# Designing an antibody Fv against MazF

The target is the mRNA interferase MazF from Alphaproteobacteria.

Target sequence: MRRCDVVIVALPGDKPRPALVLQSDELLQSASVLVCPFTSGLEFASPHRVVLEPATANGLRSASVLMTEKMQAIRREKCGDVIGHLTASEMAVVEPQLAFVLGLGSTGTS

Starting Fv, numbered sequentially along its heavy (H:) and light (L:) chains: VH: EVKLVESGGDLVKPGGSLKLSCAASGFTISDYNMSWVRQTPDKRLEWVATIKAENDEKYYPDSVKGRFTISRDNAKNTLYLQIDSLKSEDTAIYFCARHYGIDGMNYWGQGTSVTVSS VL: DIVMTQSPATLSVTPGDRVSLSCRASQTDLNYVHWYQQKSHESPRLLIKFAEYLQSGIPSRFSGSGSGSDFTLSINSVEPEDVGVYYCQNQENYPYTFGGGTKLEIK

Computed backbone of the complex, before any changes:
């Protein structure tokens, strides 16, 4: 698995769900993987989250909300195999929102 | 490409023992959960053992617990199933299977046949 | 142990038919249910994982649905190559258990 892959993950107290792999490919030897989960409940969309449409390439079954602020590290044993991969154009929409929730992009200006 | 090749199946008498092997290629066996699943003559599938990735946690159903031992040799990239105190009910085709993390068993070998009869 | 009960035991169809195969679990709230296809003289092949996610390389005419204790595998237009036995599997808790299978055959 590599950055921008979509994998099914097991989160505590939750059903298996798709998640976006965010971890740098240079860190893929780690026992943990940084991921960001999706939800299919579109009522959970918000300005800091991203709605992605299903596509063969991304492996999503329906329109899904990337819960950018629920980014978390999980053990590799809590992941399934890769089901898809986000395109460069999908990541171009996602990455600004990830930077926003992490407080990046405006912290270097004075 | 991922390949799994089982061997060691034979005709044995009740009370006998066998050691089954599953040679893995195209992946590192310690990175994956590995399972043995058998198919009895009536075509039913029965899970009989799992060994978890990167540790020695091993799981068995009650029907084989205490008689079957799953193990792996990472240097040979090979999975084993030691089957002792064989019963006629153990007659089956034995498959090894690979699954990553929480995923289903997406790679299976061709199977090796074990027949227990007097 | 979780018992997986499949029905029907045998399903005879004509190519092009839409079919549904049923799997019912003895416990509710299962999320780790997988479906396998086994063709004559072959090993099982993973089709559907986590009840609804299509395994890579599986034709889009296959789909899965269900939650809790009732799960369905659907084939929206059966092809002659789909002949075989279909198994559902519990991977929620040990022991992992399989259904008894549904044999799909062409009339």
């Amino acid at each position: 698995m590599r950055r921008c892959d979509v994998v099914i993950v097991a989160l505590p107290g939750d059903k298996p769900r798709p998640a976006l792999v965010l971890q740098s490919d240079e860190l893929l030897q780690s026992a943990s993987v940084l991921v960001c989960p999706f939800t299919s409940g579109l009522e959970f969309a918000s300005p800091h989250r991203v709605v992605l449409e299903p596509a063969t390439a991304n492996g999503l079954r329906s329109a899904s909300v990337l819960m950018t602020e629920k980014m978390q590290a999980i053990r590799r044993e809590k992941c399934g195999d890769v089901i898809g991969h986000l395109t460069a154009s999908e990541m171009a929409v996602v990455e600004p929102q990830l930077a926003f929730v992490l407080g990046l992009g405006s912290t270097g200006t004075s | 490409e991922v390949k799994l090749v089982e061997s060691g199946g034979d005709l044995v008498k009740p009370g006998g023992s066998l050691k089954l092997s599953c040679a893995a290629s195209g992946f590192t066996i310690s990175d994956y959960n590995m399972s043995w699943v058998r198919q009895t003559p009536d075509k039913r599938l029965e899970w009989v053992a799992t060994i978890k990735a990167e540790n020695d946690e091993k799981y068995y159903p009650d029907s084989v617990k205490g008689r079957f031992t799953i193990s792996r040799d990472n240097a040979k990239n090979t999975l084993y199933l030691q089957i002792d105190s064989l019963k006629s009910e153990d007659t089956a085709i034995y498959f090894c299977a690979r699954h990553y993390g929480i995923d289903g068993m997406n790679y299976w070998g061709q199977g090796t046949s074990v027949t227990v009869s007097s | 142990d979780i018992v997986m009960t499949q029905s029907p035991a045998t399903l005879s169809v004509t190519p092009g038919d839409r079919v549904s195969l049923s799997c019912r679990a003895s416990q509710t709230d299962l999320n780790y249910v997988h479906w396998y296809q086994q063709k004559s003289h072959e090993s099982p092949r993973l089709l559907i994982k986590f009840a609804e996610y299509l395994q890579s390389g599986i034709p889009s005419r296959f789909s899965g649905s269900g939650s809790g204790s009732d799960f369905t595998l659907s084939i929206n237009s059966v092809e002659p190559e789909d002949v075989g036995v279909y198994y559902c599997q519990n991977q929620e808790n040990y022991p992992y258990t399989f259904g008894g299978g549904t044999k799909l055959e062409i009339k």

All structures and binding outcomes here are computed predictions, not laboratory measurements.

## CDR-H3 and the light-chain loops

The first variant combines H:His99Leu and H:Asn106Ser in CDR-H3 with L:Asn31Asp in CDR-L1, and ranks about level with the start, which remains the working design. Neither residue at H:99 holds a steady contact. The serine gives up a hydrogen bond to target Asp81, while L:Asp31 stays against target Pro16 but leaves Lys15. The lost contacts seem dispensable, unless the mutations offset one another.

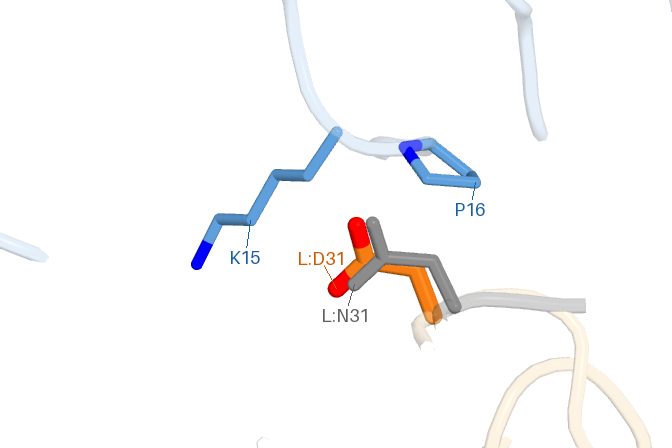
L:Asn31Asp beside target Lys15 and Pro16, with the old side chain gray, the new one orange and target residues blue. Each close-up shows one of several predicted models, with close polar atoms joined by dashes; the text goes by what most predictions agree on, which may be fewer bonds.

With H:Asp103Asn, L:Asn31Leu and L:Glu52Gln, the Fv is predicted to bind far worse. In the working design, H:Asp103 of CDR-H3 rests on target Gly80 and Asp81 and hydrogen-bonds to the latter's backbone, while L:Glu52 of CDR-L2 makes a backbone hydrogen bond to target Arg61. Asparagine would remove a like-charge pairing with Asp81, but the variant cannot be placed reliably, so its contacts are unknown.

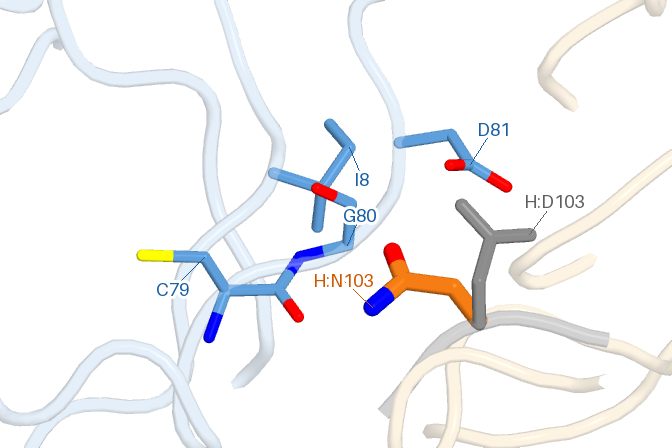
H:Asp103Asn overlaid on the earlier pose, near target Ile8, Cys79, Gly80 and Asp81.

Combining H:Asp103Asn with L:Tyr32Asn and L:Tyr53Ala also ranks far worse. L:Tyr32 in CDR-L1 normally covers target Pro16, and L:Tyr53 in CDR-L2 meets target Ile8, Pro18 and Arg61. Losing both rings plausibly strips away nonpolar packing, although no dependable structure confirms this.

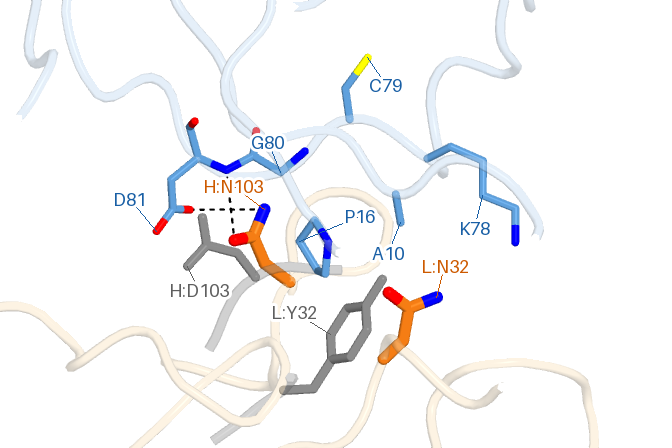
H:Asp103Asn and L:Tyr32Asn with target Pro16, Gly80 and Asp81.

The pair H:Asp103Glu and H:Asn106Phe is predicted to bind much worse. Both original residues hydrogen-bond to target Asp81. Glutamate keeps the charge but reaches farther, and phenylalanine offers bulk without a polar group. Either could disturb the fit to this target loop, and the binding mode becomes uncertain.

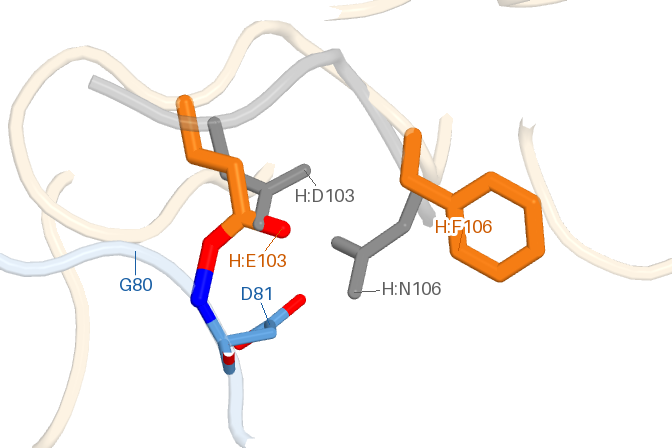
H:Asp103Glu and H:Asn106Phe beside target Gly80 and Asp81.

H:Asn106Asp with the framework mutation L:Lys49Met leaves the ranking essentially unchanged and is not kept. The hydrogen bond from H:106 to target Asp81 gives way to neighbouring negative charges, and the lysine's glancing contact with target Asp81 and Ile83 disappears. Again, that hydrogen bond appears to matter little.

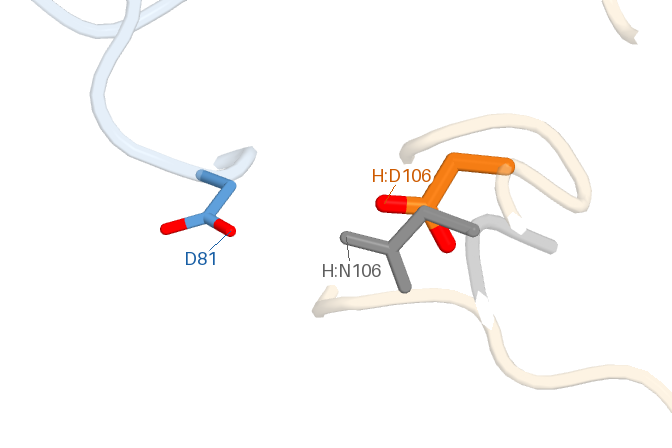
H:Asn106Asp beside target Asp81.

## CDR-H2 and the contacts around target Pro16, Arg61 and Cys79

A variant carrying H:Lys58Thr in CDR-H2 and L:Asn31His ranks better and becomes the working design. Histidine lies against target Lys15 and Pro16 as asparagine does, perhaps offering a broader face. H:58 has no stable contact before or after, while H:Glu54 now approaches the like-charged target Glu77. The contacts do not settle which mutation helps.

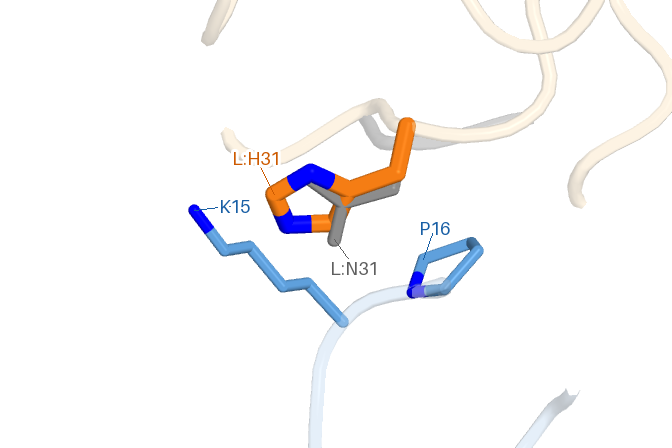
L:Asn31His beside target Lys15 and Pro16.

Adding H:Lys52Arg in CDR-H2 and L:Glu52Tyr makes predicted binding far worse. The lysine only grazes target Glu77, and the glutamate's bond to target Arg61 is a backbone one. Larger side chains might crowd either site, but the complex is too uncertain to tell.

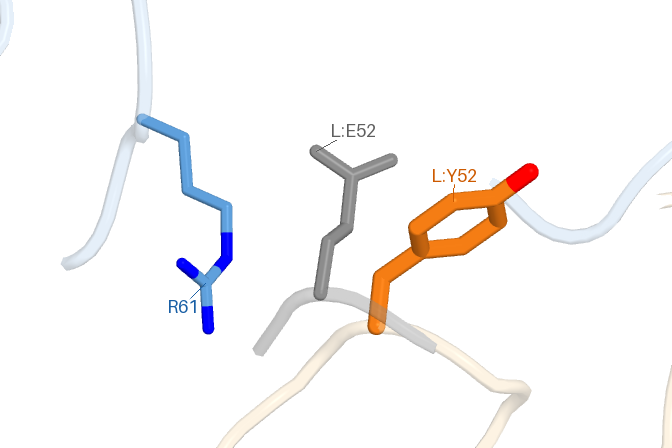
L:Glu52Tyr beside target Arg61.

Together, H:Asp103Glu and L:Tyr32Pro rank far worse. Proline removes the ring lying on target Pro16 and restricts the CDR-L1 backbone, while the longer acid may fit poorly at target Asp81. Without a trustworthy pose, both explanations remain inferences.

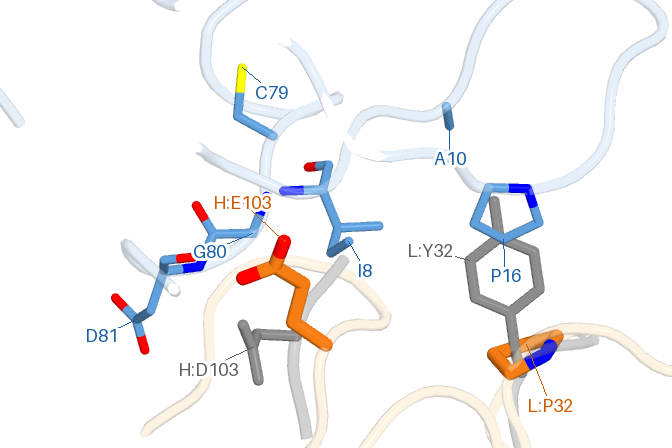
H:Asp103Glu and L:Tyr32Pro overlaid on the earlier pose, near target Pro16, Gly80 and Asp81.

The adjacent CDR-H3 mutations H:Ile102Thr and H:Asp103Ser give a variant predicted to bind much worse, with no settled placement. H:Ile102 normally nestles among target Ile8, Val9, Ala10, Lys78 and Cys79, sharing a backbone-to-backbone hydrogen bond with Cys79. Smaller, polar threonine probably suits this largely nonpolar patch less well, and serine may not reach the target Asp81 backbone.

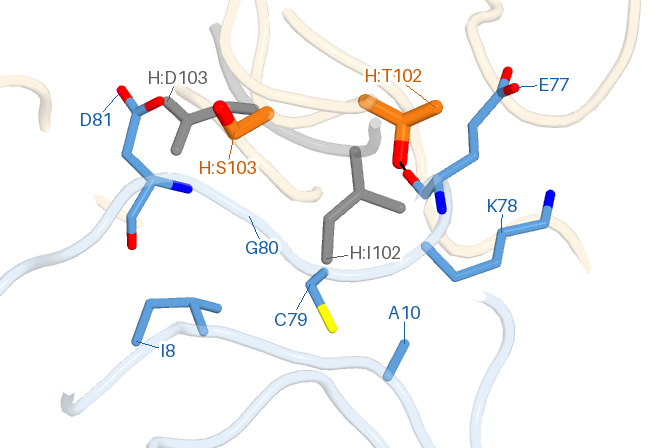
H:Ile102Thr and H:Asp103Ser with target Ile8, Ala10, Cys79 and Asp81.

H:Glu57Asp in CDR-H2, joined by L:Ala51Ile and L:Leu54Pro in CDR-L2, ranks better, and all three enter the working design. Only the proline gains a steady contact, settling against target Arg61, while L:Tyr53 loses target Pro18. Proline may also stiffen the loop, but its contribution cannot be separated from its companions'.

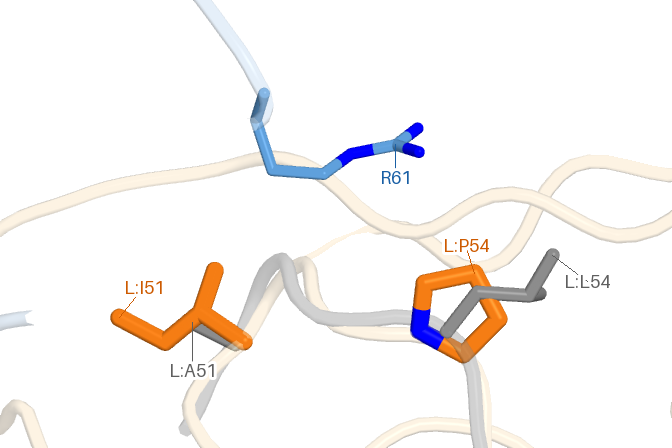
L:Leu54Pro and L:Ala51Ile near target Arg61.

## The CDR-H3 tip and its flanks

With H:Tyr100Lys, H:Gly101Phe and H:Ile102Leu, the design ranks far worse. The tyrosine normally lies across target Met1, Cys79, Gly80 and Asp81, and the glycine skims Arg76, Glu77 and Cys79. Trading a ring for a charge, adding bulk and moving the branch point at H:102 may together reshape the loop, but no reliable complex emerges.

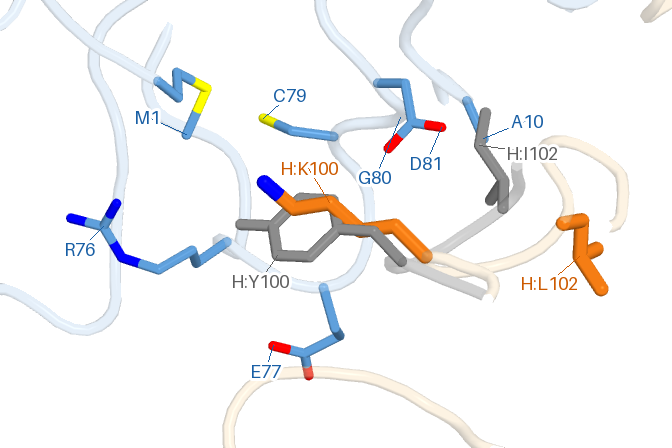
H:Tyr100Lys and H:Ile102Leu with target Met1, Ala10, Cys79 and Gly80.

The variant with H:Gly104Ala and H:Asn106Ser is predicted to bind better, and both mutations carry forward. H:104 has no steady target contact as either residue, and serine only brushes target Asp81, where asparagine makes a hydrogen bond. These contacts do not explain the gain. Alanine might steady CDR-H3 by limiting backbone freedom, though it is not tested alone.

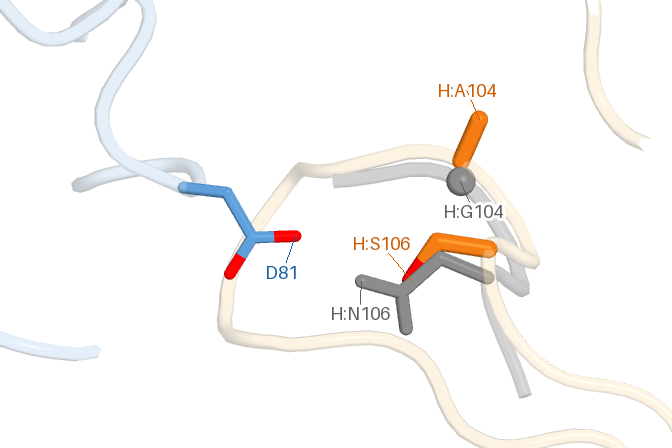
H:Asn106Ser and H:Gly104Ala near target Asp81.

Introducing H:Ile102Asp, L:Tyr32Met and L:Lys49Phe gives a far worse ranking and an unresolved binding mode. Aspartate would bring a charge into the patch around target Ile8 and Ala10, which is usually costly. The variant also loses the ring on target Pro16 and adds framework bulk near target Asp81 and Ile83, so the cause may be shared.

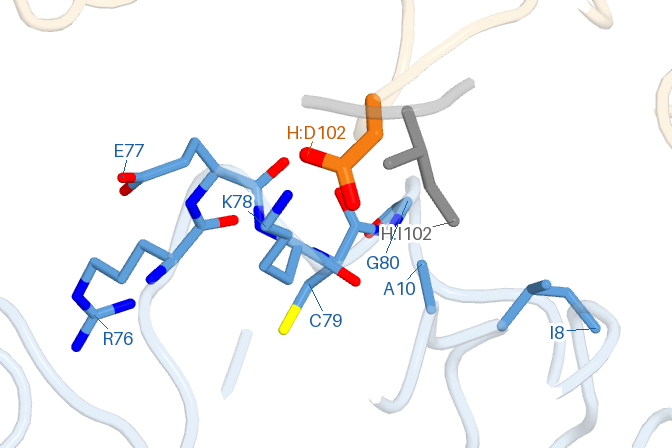
H:Ile102Asp overlaid on the earlier pose, near target Ile8, Ala10, Lys78 and Cys79.

## CDR-L1 and the contact with target Glu77

H:Glu54Asn in CDR-H2 paired with L:Tyr32Val ranks worse. H:Glu54 by now leans on target Glu77 despite their like charges, and asparagine loses that contact. Valine, much shorter than tyrosine, scarcely reaches target Pro16. Reduced packing at either site could account for the decline.

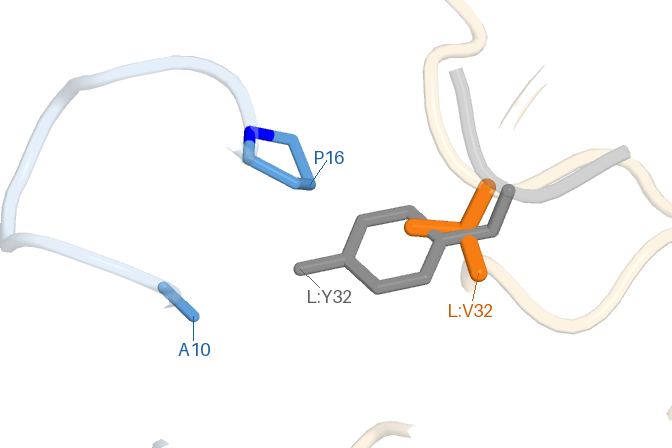
L:Tyr32Val beside target Ala10 and Pro16.

Predicted binding is far worse with H:Glu54His and L:His31Val. Histidine at H:54 also loses target Glu77, whereas L:Val31 still meets target Lys15 and Pro16. The loss common to these two variants suggests that H:Glu54 is useful, but the contacts do not explain the size of this drop.

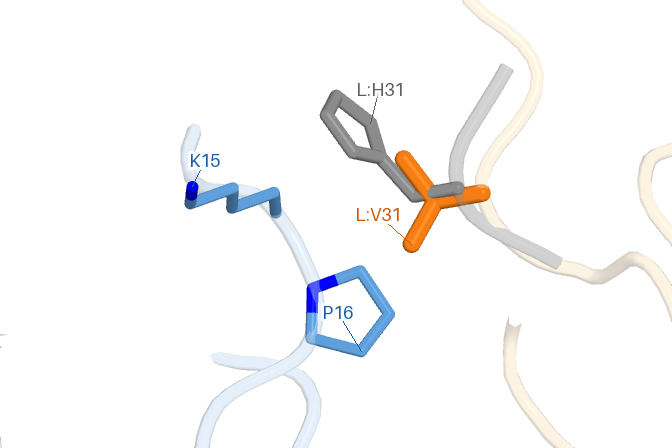
L:His31Val beside target Lys15 and Pro16.

## CDR-H3 and CDR-L2 around target Ile8

The combination H:Gly101Ser, H:Asp103Leu and L:Phe50Ile ranks much worse and cannot be positioned with confidence. Serine adds a side chain close to target Glu77 and Cys79, and leucine's side chain cannot hydrogen-bond to target Asp81. Isoleucine replaces the CDR-L2 ring that spans target Ile8 and Pro16. Any of these could contribute.

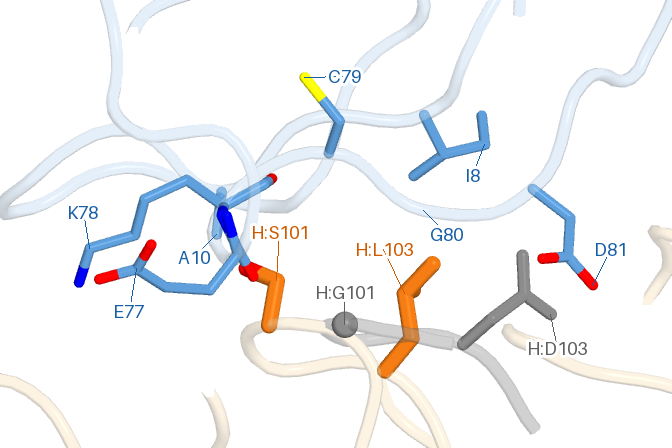
H:Asp103Leu and H:Gly101Ser with target Glu77, Cys79, Gly80 and Asp81.

An Fv bearing H:Ile102Val and L:Pro54Arg is predicted to bind worse. Valine retains target Lys78, Cys79 and the backbone hydrogen bond but, one carbon smaller, loses Ile8, Val9 and Ala10. Arginine replaces proline's packing with a positive charge near target Arg61. Both underfilling and repulsion are plausible costs.

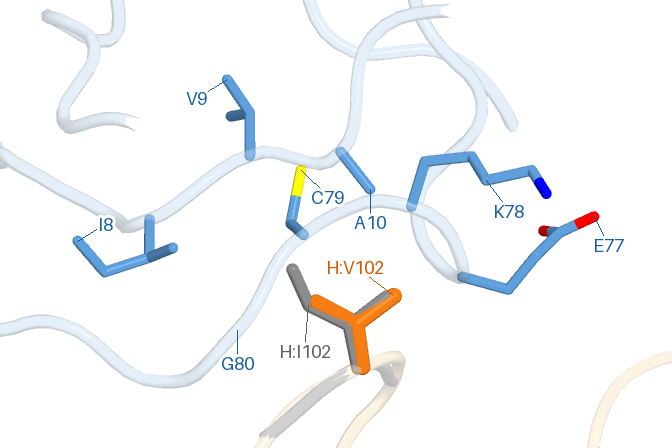
H:Ile102Val with target Ile8, Val9, Ala10, Lys78 and Cys79.

H:Asp103Gly with the reversion L:Pro54Leu ranks worse. Glycine loses the hydrogen bond and keeps only faint contact with target Gly80 and Asp81, while leucine no longer engages target Arg61. Any relief of repulsion at Asp81 is apparently too small to compensate.

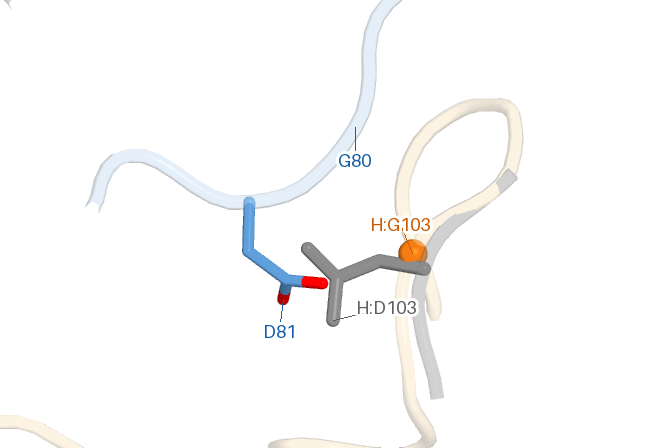
H:Asp103Gly beside target Gly80 and Asp81.

## The interface as a whole

The best design carries H:Glu57Asp, H:Lys58Thr, H:Gly104Ala, H:Asn106Ser, L:Asn31His, L:Ala51Ile and L:Leu54Pro. It is predicted to bind far better than the start, with a confidently modelled interface.

Final sequence: VH: EVKLVESGGDLVKPGGSLKLSCAASGFTISDYNMSWVRQTPDKRLEWVATIKAENDDTYYPDSVKGRFTISRDNAKNTLYLQIDSLKSEDTAIYFCARHYGIDAMSYWGQGTSVTVSS VL: DIVMTQSPATLSVTPGDRVSLSCRASQTDLHYVHWYQQKSHESPRLLIKFIEYPQSGIPSRFSGSGSGSDFTLSINSVEPEDVGVYYCQNQENYPYTFGGGTKLEIK

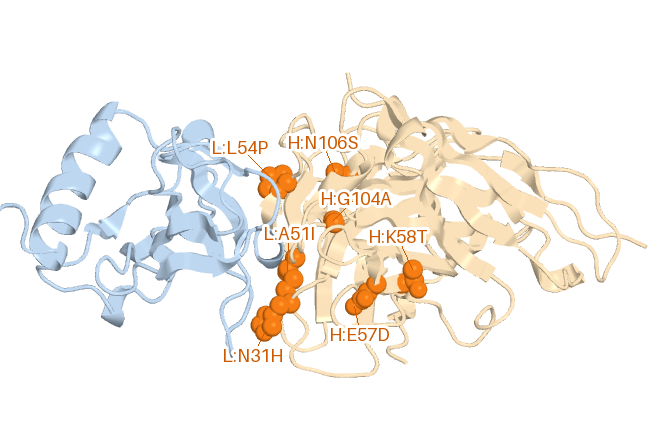
The final complex, with the target pale blue, the binder pale orange and side chains that differ from the start as orange spheres.

The predictions favor a CDR-H3 that follows target residues 78 to 81. Isoleucine at H:102 reaches the nonpolar patch from target Ile8 to Ala10, tyrosine at H:100 covers Cys79 and Gly80, and aspartate at H:103 bonds to the Asp81 backbone despite the like charge. In the light chain, they favor aromatic rings at L:31, L:32, L:50 and L:53 around target Pro16 and Ile8, with L:Glu52 and L:Pro54 against Arg61. Keeping H:Glu54 beside target Glu77 also appears helpful, while H:106 accepts several small polar residues.

The changes to avoid are replacing H:Asp103, shrinking H:Ile102 or making it polar, removing the light-chain rings, and placing a positive charge beside target Arg61. Every variant combines mutations, so each of these preferences is inferred from the pattern of predictions.